A binder for the cupin type-2 domain-containing protein from Pusillimonas had to solve a problem of mixed chemistry. The site was made mostly of loops, where prolines and other hydrophobic residues lay among acidic side chains and exposed backbone. Covering such a surface removes water from its polar groups, which then need new partners.

Target sequence: MNGFKVRRIEDAEYVSYGPKSDLRVLIGDARQSTPIRTALQTCQPGYDVPFHCHPYIEYLIVLEGSAEFRIEDDGVQTVVAKKGDTVELHPGVWHAFTTSPTEVTQLLGIHISSERIVNYKPDVKIDSRGFRIEG

Starting binder, an 83-residue minibinder: GIEQEYRGAMATINGTLSSGLFSPVFVSQLRQVRDYVQLAMRRVRRAIRRGASAEEIGRAKRRARRAMAFALNQIAKEIIRMS

All structures and outcomes here were computed, with effects on binding inferred from how the modelled complexes and their interfaces were rated.

The binder initially approached with its second and third helices. On helix 2, Q29, Q32, V33 and Y36 met the target's loops around Y56, P91 and I112. On helix 3, R59, R62, R63 and R66 faced the target's D73 and D74, while F70 lay against its P55, P91 and G92. Every change below refers to the binder, and each mutant was made from, and compared with, the best design so far.

## Mutant 1: positions 25 and 59

V25->F/R59->E reduced predicted binding. Binder V25 had only brushed the target's Q32 and S113 to E115, and the phenylalanine packed on S114. Glutamate at 59, however, put a negative charge beside the target's D74, where arginine had been. Binder Q29 also lost its contacts with target Y56 and S113. Repulsion and these losses probably outweighed the new packing.

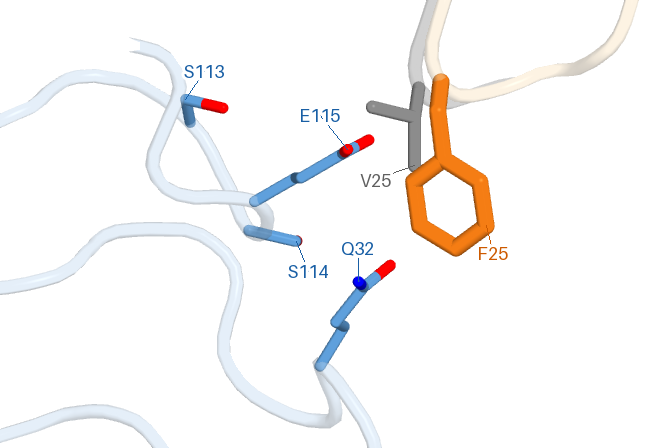
V25->F near target Q32, S113, S114 and E115, with the old side chain gray, the new one orange and target residues blue. Dashes in these pictures mark polar contacts in a single prediction; the text counts only contacts that most of the models share.

## Mutant 2: positions 36 and 66

With Y36->E/R66->E, predicted binding was greatly reduced. The tyrosine had packed on target H90, P91 and V93, and the arginine had formed a salt bridge with target D74. The mutant could not be placed reliably, but both changes looked chemically unfavorable: one brought charge to a largely nonpolar patch, and the other set acid against acid.

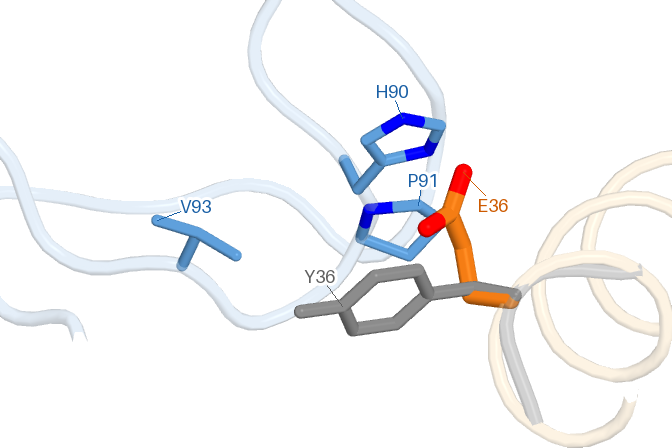
Y36->E laid onto the earlier design's pose, beside target H90, P91 and V93.

## Mutant 3: positions 25 and 63

V25->G/R63->N sharply reduced predicted binding. Glycine gave up the valine's light contacts and may have weakened helix 2. The short, neutral asparagine hardly reached target D73, with which R63 had made both packing contact and a salt bridge.

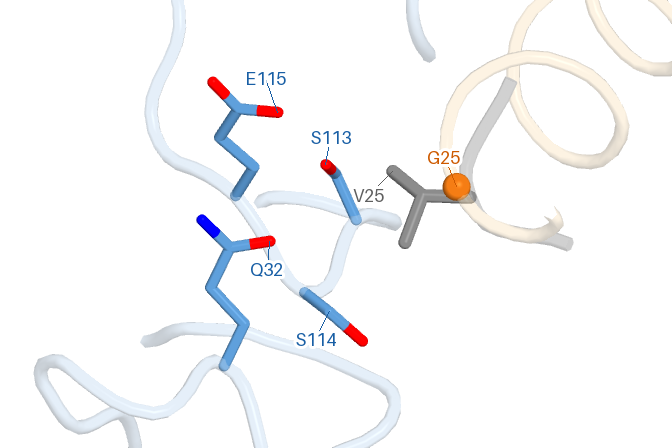
V25->G with target Q32, S113, S114 and E115.

## Mutant 4: positions 25 and 32

For V25->H/Q32->W, predicted binding was again much reduced, and the pose became uncertain. Binder Q32 had packed on target Y56, I57 and I112 while hydrogen bonding to the backbone of both isoleucines. Tryptophan is much larger and cannot reproduce an amide's pairing of donor and acceptor, a likely cause, although the histidine may have contributed.

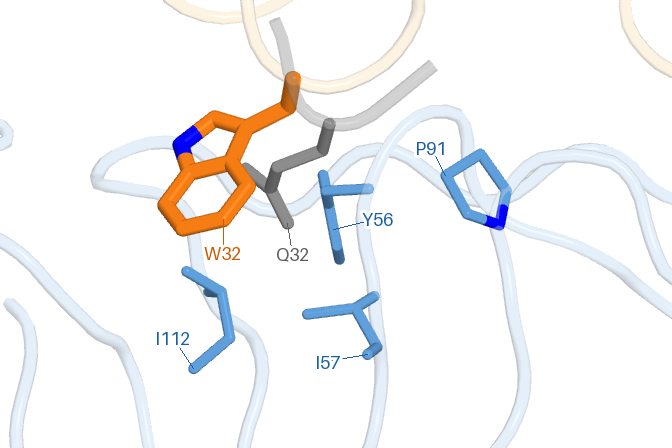
Q32->W with target Y56, I57, P91 and I112.

## Mutant 5: positions 39 and 63

L39->G/R63->Q reduced predicted binding by a wide margin. The leucine's faint contact with target H90 vanished, and glutamine offered target D73 a hydrogen bond in place of a salt bridge. Binder R66 picked up a salt bridge to D73, yet the design still suffered. The lost charge and a flexible glycine within helix 2 were both plausible causes.

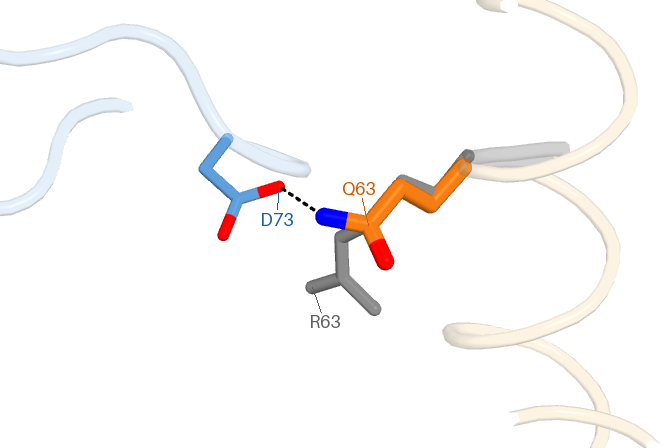
R63->Q beside target D73.

## Mutant 6: positions 28 and 63

S28->N/R63->K improved predicted binding. Serine had made no lasting contact, whereas the longer asparagine hydrogen bonded to the backbone of target I112. Lysine, unlike the neutral replacements at 63, preserved the salt bridge to target D73, and it packed on D74 as well. Either change could have supplied the gain, and both were carried forward.

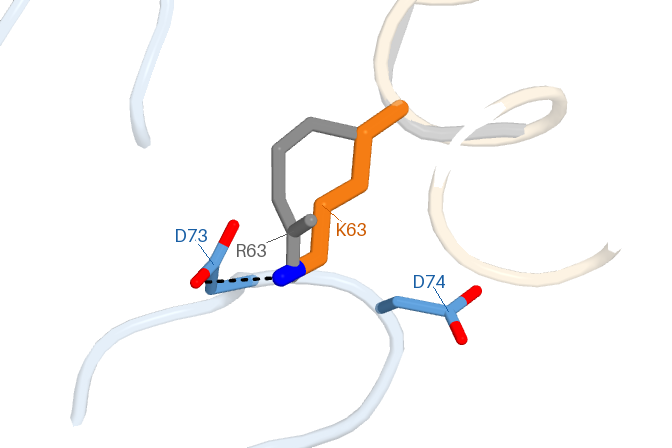
R63->K beside target D73 and D74.

## Mutant 7: positions 29 and 69

Predicted binding improved with Q29->A/A69->D. The glutamine had by now been resting on target P55 and Y56. Alanine kept only the P55 contact, while binder V25 came to pack on target E115. A smaller, helix-favoring residue may have let helix 2 settle closer. Position 69 made no steady contact before or after, so its role was unexplained. This mutant became the best design so far.

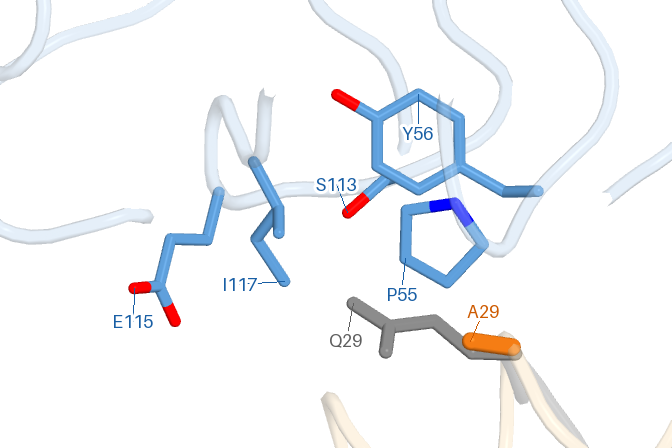
Q29->A with target P55, Y56, S113, E115 and I117.

## Mutant 8: positions 36 and 70

Y36->T/F70->W reduced predicted binding. Tryptophan packed on the same target residues as phenylalanine: P55, P91 and G92. Threonine merely grazed target H90 and P91 and lost V93, so the missing tyrosine ring seemed the likelier cause.

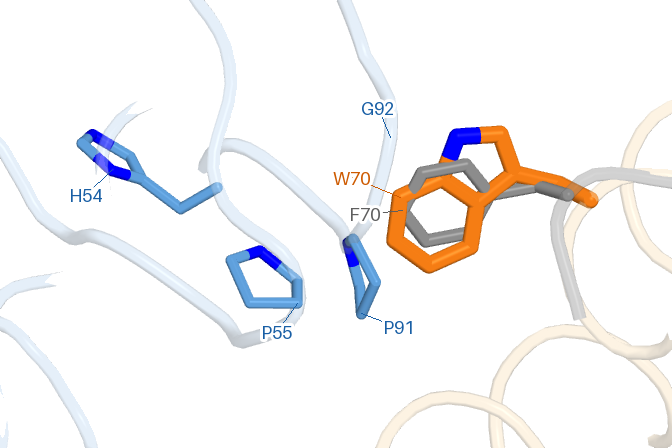
F70->W with target H54, P55, P91 and G92.

## Mutant 9: positions 25, 29 and 63

After V25->H/A29->Y/K63->H, predicted binding was severely reduced and no dependable pose emerged. The original residues had contacted target E115, P55 and the D73/D74 pair, respectively. Two rings may have crowded helix 2, and a mostly neutral histidine would be a poor substitute for lysine's charge.

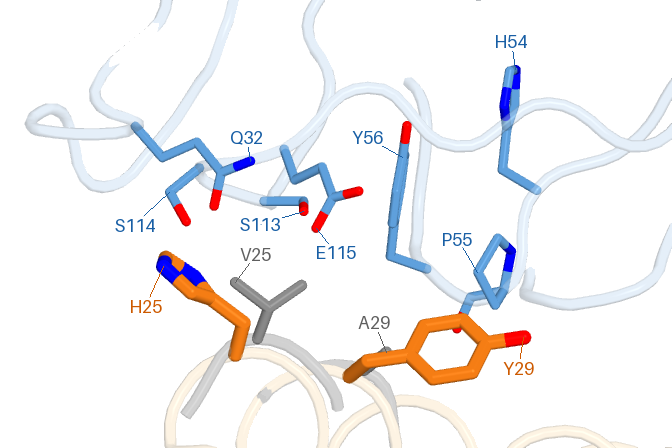
V25->H/A29->Y laid onto the earlier design's pose, near target P55, Y56, S113, S114 and E115.

## Mutant 10: positions 33, 36 and 74

V33->I/Y36->P/Q74->E greatly reduced predicted binding. Isoleucine kept the valine's packing on target P91, and the binder's residue 74 still only skimmed target P55. Proline lost all the tyrosine's contacts and, lacking a backbone NH, probably distorted helix 2. The effects extended to helix 3, where R59 lost its hydrogen bond to the backbone of target D73 and its salt bridge to D74, and K63 stopped packing on D73.

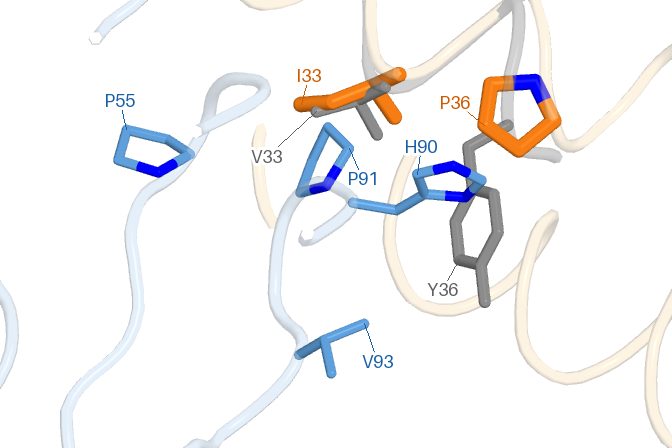
Y36->P/V33->I with target P55, H90, P91 and V93.

## Mutant 11: positions 33, 62 and 70

V33->I/R62->S/F70->R brought a large reduction in predicted binding, leaving the binder's placement in doubt. Serine could not replace the salt bridge from R62 to target D74, and arginine put a charge where phenylalanine had covered target P55, P91 and G92. The conservative isoleucine, next to target P91, seemed the least likely cause.

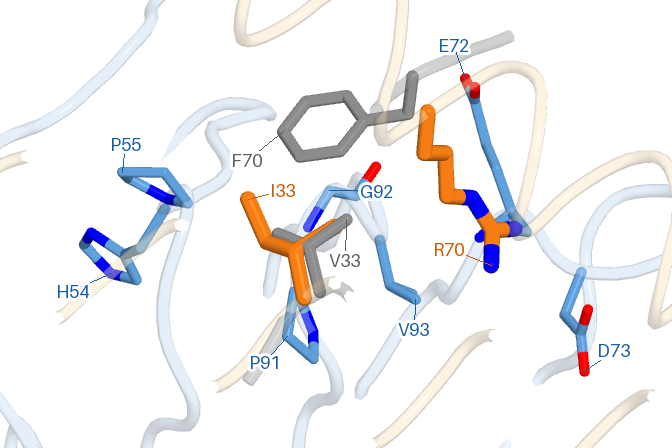
F70->R/V33->I with target P55, E72, D73, P91, G92 and V93.

## Mutant 12: positions 59 and 70

R59->K/F70->W left predicted binding essentially unchanged. Lysine still packed on target D74 but lost the arginine's salt bridge and its hydrogen bond to the D73 backbone. Tryptophan exchanged target P55 for C53 while keeping P91 and G92, and binder R66 gained a hydrogen bond to the G92 backbone. Gains and losses may have cancelled, and neither change was kept. This apparent tolerance of tryptophan further implicated Y36->T in mutant 8.

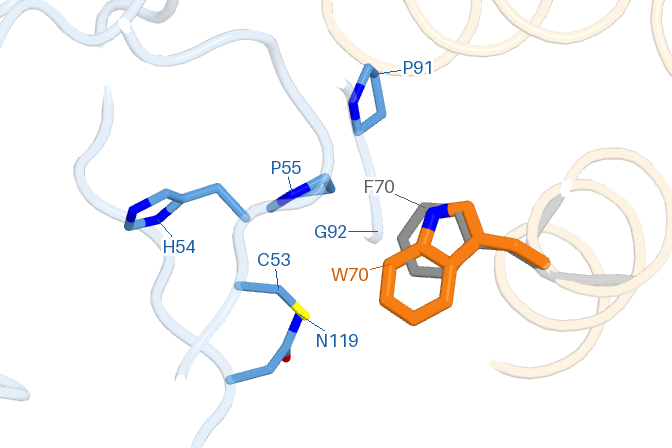
F70->W with target C53, H54, P55, P91, G92 and N119.

## Mutant 13: positions 62 and 66

Predicted binding was heavily reduced by R62->M/R66->E. Methionine gave up the salt bridge to target D74 and scarcely touched it. Position 66 had no steady contact as either residue, but the reversal made helix 3 less positive, which may have weakened its attraction to the acidic loop. Consistent with this, binder R59 lost its backbone hydrogen bond to target D73, and K63 its packing on both aspartates.

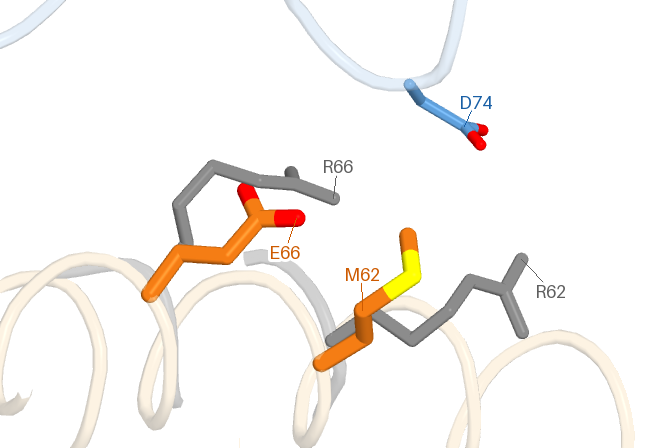
R66->E/R62->M near target D74.

## Mutant 14: positions 33, 40 and 74

V33->Q/A40->L/Q74->F improved predicted binding. Glutamine retained the valine's packing on target P91 and added a hydrogen bond to the backbone of P55. Phenylalanine turned a glancing contact with P55 into real packing, as suits an aromatic ring beside a proline. Position 40 stayed clear of the target. Elsewhere in the binder, R66 hydrogen bonded to the backbone of target G92, while F70 lost contact with P91. The individual contributions were not separated, and all three changes were retained.

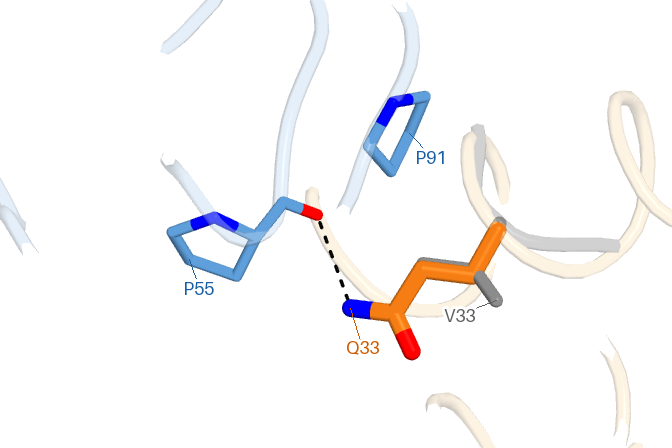
V33->Q with target P55 and P91.

## Mutant 15: positions 8 and 77

With G8->A/K77->Q, predicted binding stayed about the same. Neither position, on helices 1 and 3 respectively, engaged the target before or after, which fitted the neutral result. The changes were not adopted.

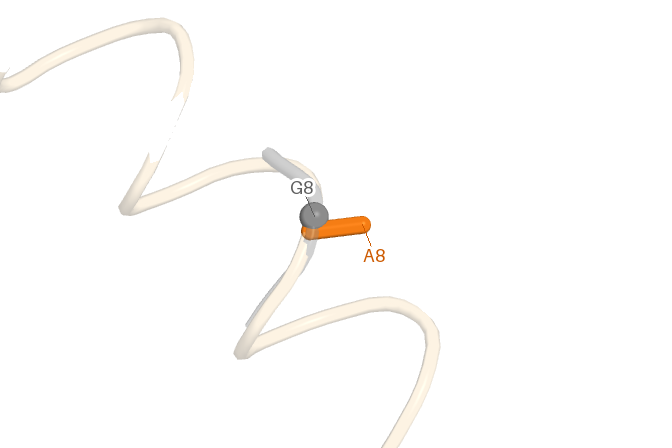
G8->A, with no target residue close enough to be drawn.

## Mutant 16: positions 33, 59 and 62

Q33->K/R59->L/R62->L strongly reduced predicted binding and gave no trustworthy pose. Both arginines had formed salt bridges with target D74, and R59 had also hydrogen bonded to the backbone of D73 and D74. Leucine could do neither. Lysine at 33 may have added to the cost by placing charge between target P55 and P91.

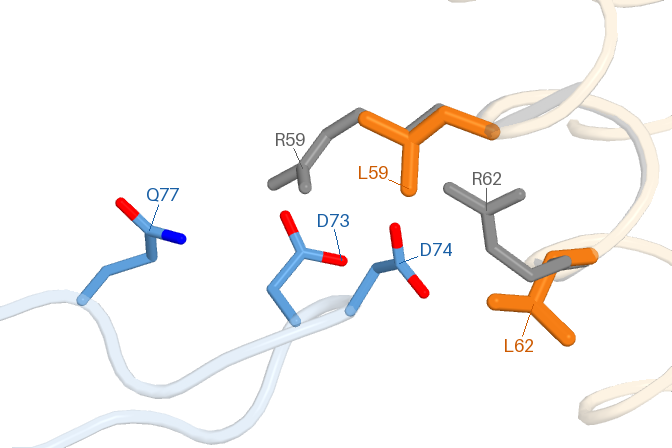
R59->L/R62->L laid onto the earlier design's pose, near target D73, D74 and Q77.

## Mutant 17: positions 33 and 70

Q33->L/F70->H reduced predicted binding. Leucine packed on target P55 and P91 but could not make the glutamine's hydrogen bond. The smaller, more polar histidine kept target G92 and lost P55. Hydrogen bonds from binder R59 and R66 to the backbone of target D74 and G92 also disappeared. Nonpolar contact at 33 apparently did not make up for these losses.

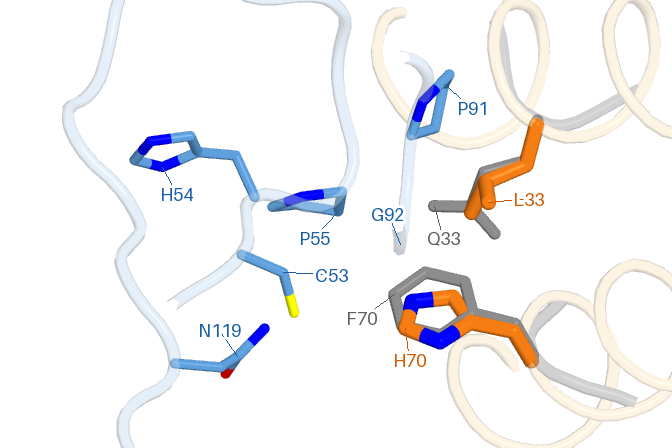
F70->H/Q33->L with target C53, H54, P55, P91 and G92.

## Mutant 18: positions 36 and 74

Under Y36->G/F74->H, predicted binding was far lower. Glycine left target H90, P91 and V93 without the tyrosine's cover, and histidine only grazed target P55. Binder R59 also lost its salt bridge and backbone hydrogen bonds at the acidic loop, suggesting that the aromatic contacts had helped hold the whole binder in position.

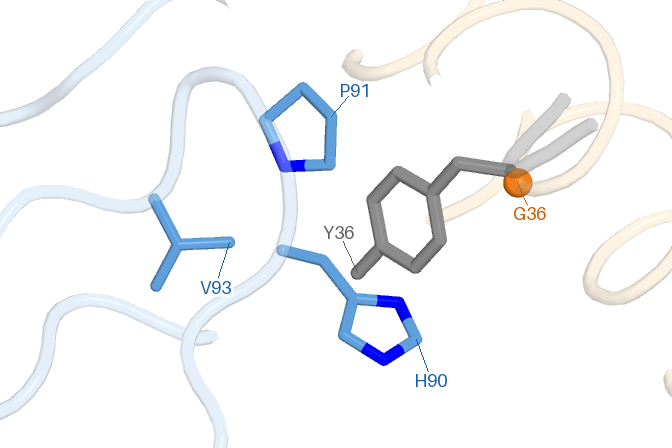
Y36->G with target H90, P91 and V93.

## What the target wanted

Mutant 14 was the best design overall, with a confidently modelled interface and predicted binding greatly improved over the start. It carried S28->N/Q29->A/V33->Q/A40->L/R63->K/A69->D/Q74->F.

Final sequence: GIEQEYRGAMATINGTLSSGLFSPVFVNALRQQRDYVQLLMRRVRRAIRRGASAEEIGRAKRKARRAMDFALNFIAKEIIRMS

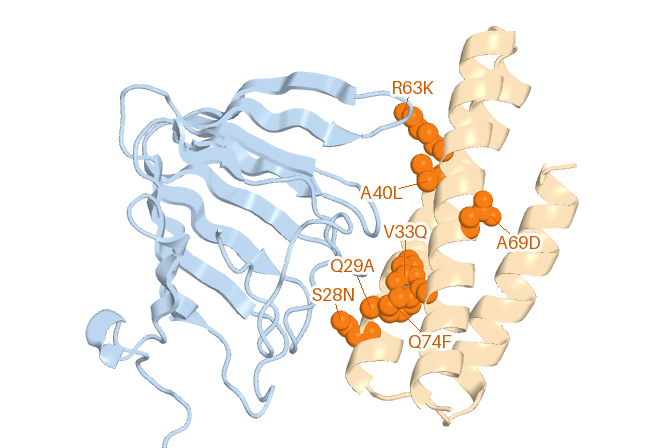
The whole final complex, with the target pale blue, the binder pale orange and side chains that differ from the start as orange spheres.

Because changes always came in groups, the preferences at single positions remained inferences. The predictions favored aromatic cover for the target's prolines: binder Y36 on H90, P91 and V93, F70 on P55 and G92, and F74 on P55. Tryptophan appeared tolerable at 70, whereas every mutant that replaced Y36 fared worse.

On helix 2, they favored amides that reached the target's backbone, with binder N28 bonding to I112, Q32 to I57 and I112, and Q33 to P55. Modest side chains, valine at 25 and alanine at 29, accompanied these. On helix 3, they favored long, positive side chains, with R59, R62 and K63 facing target D73 and D74, and R66 bonding to the backbone of G92.

The predictions argued against acidic or neutral replacements in that basic cluster, charged residues at 36 or 70, bulky rings at 25, 29 or 32, and glycine or proline along the binding face of helix 2.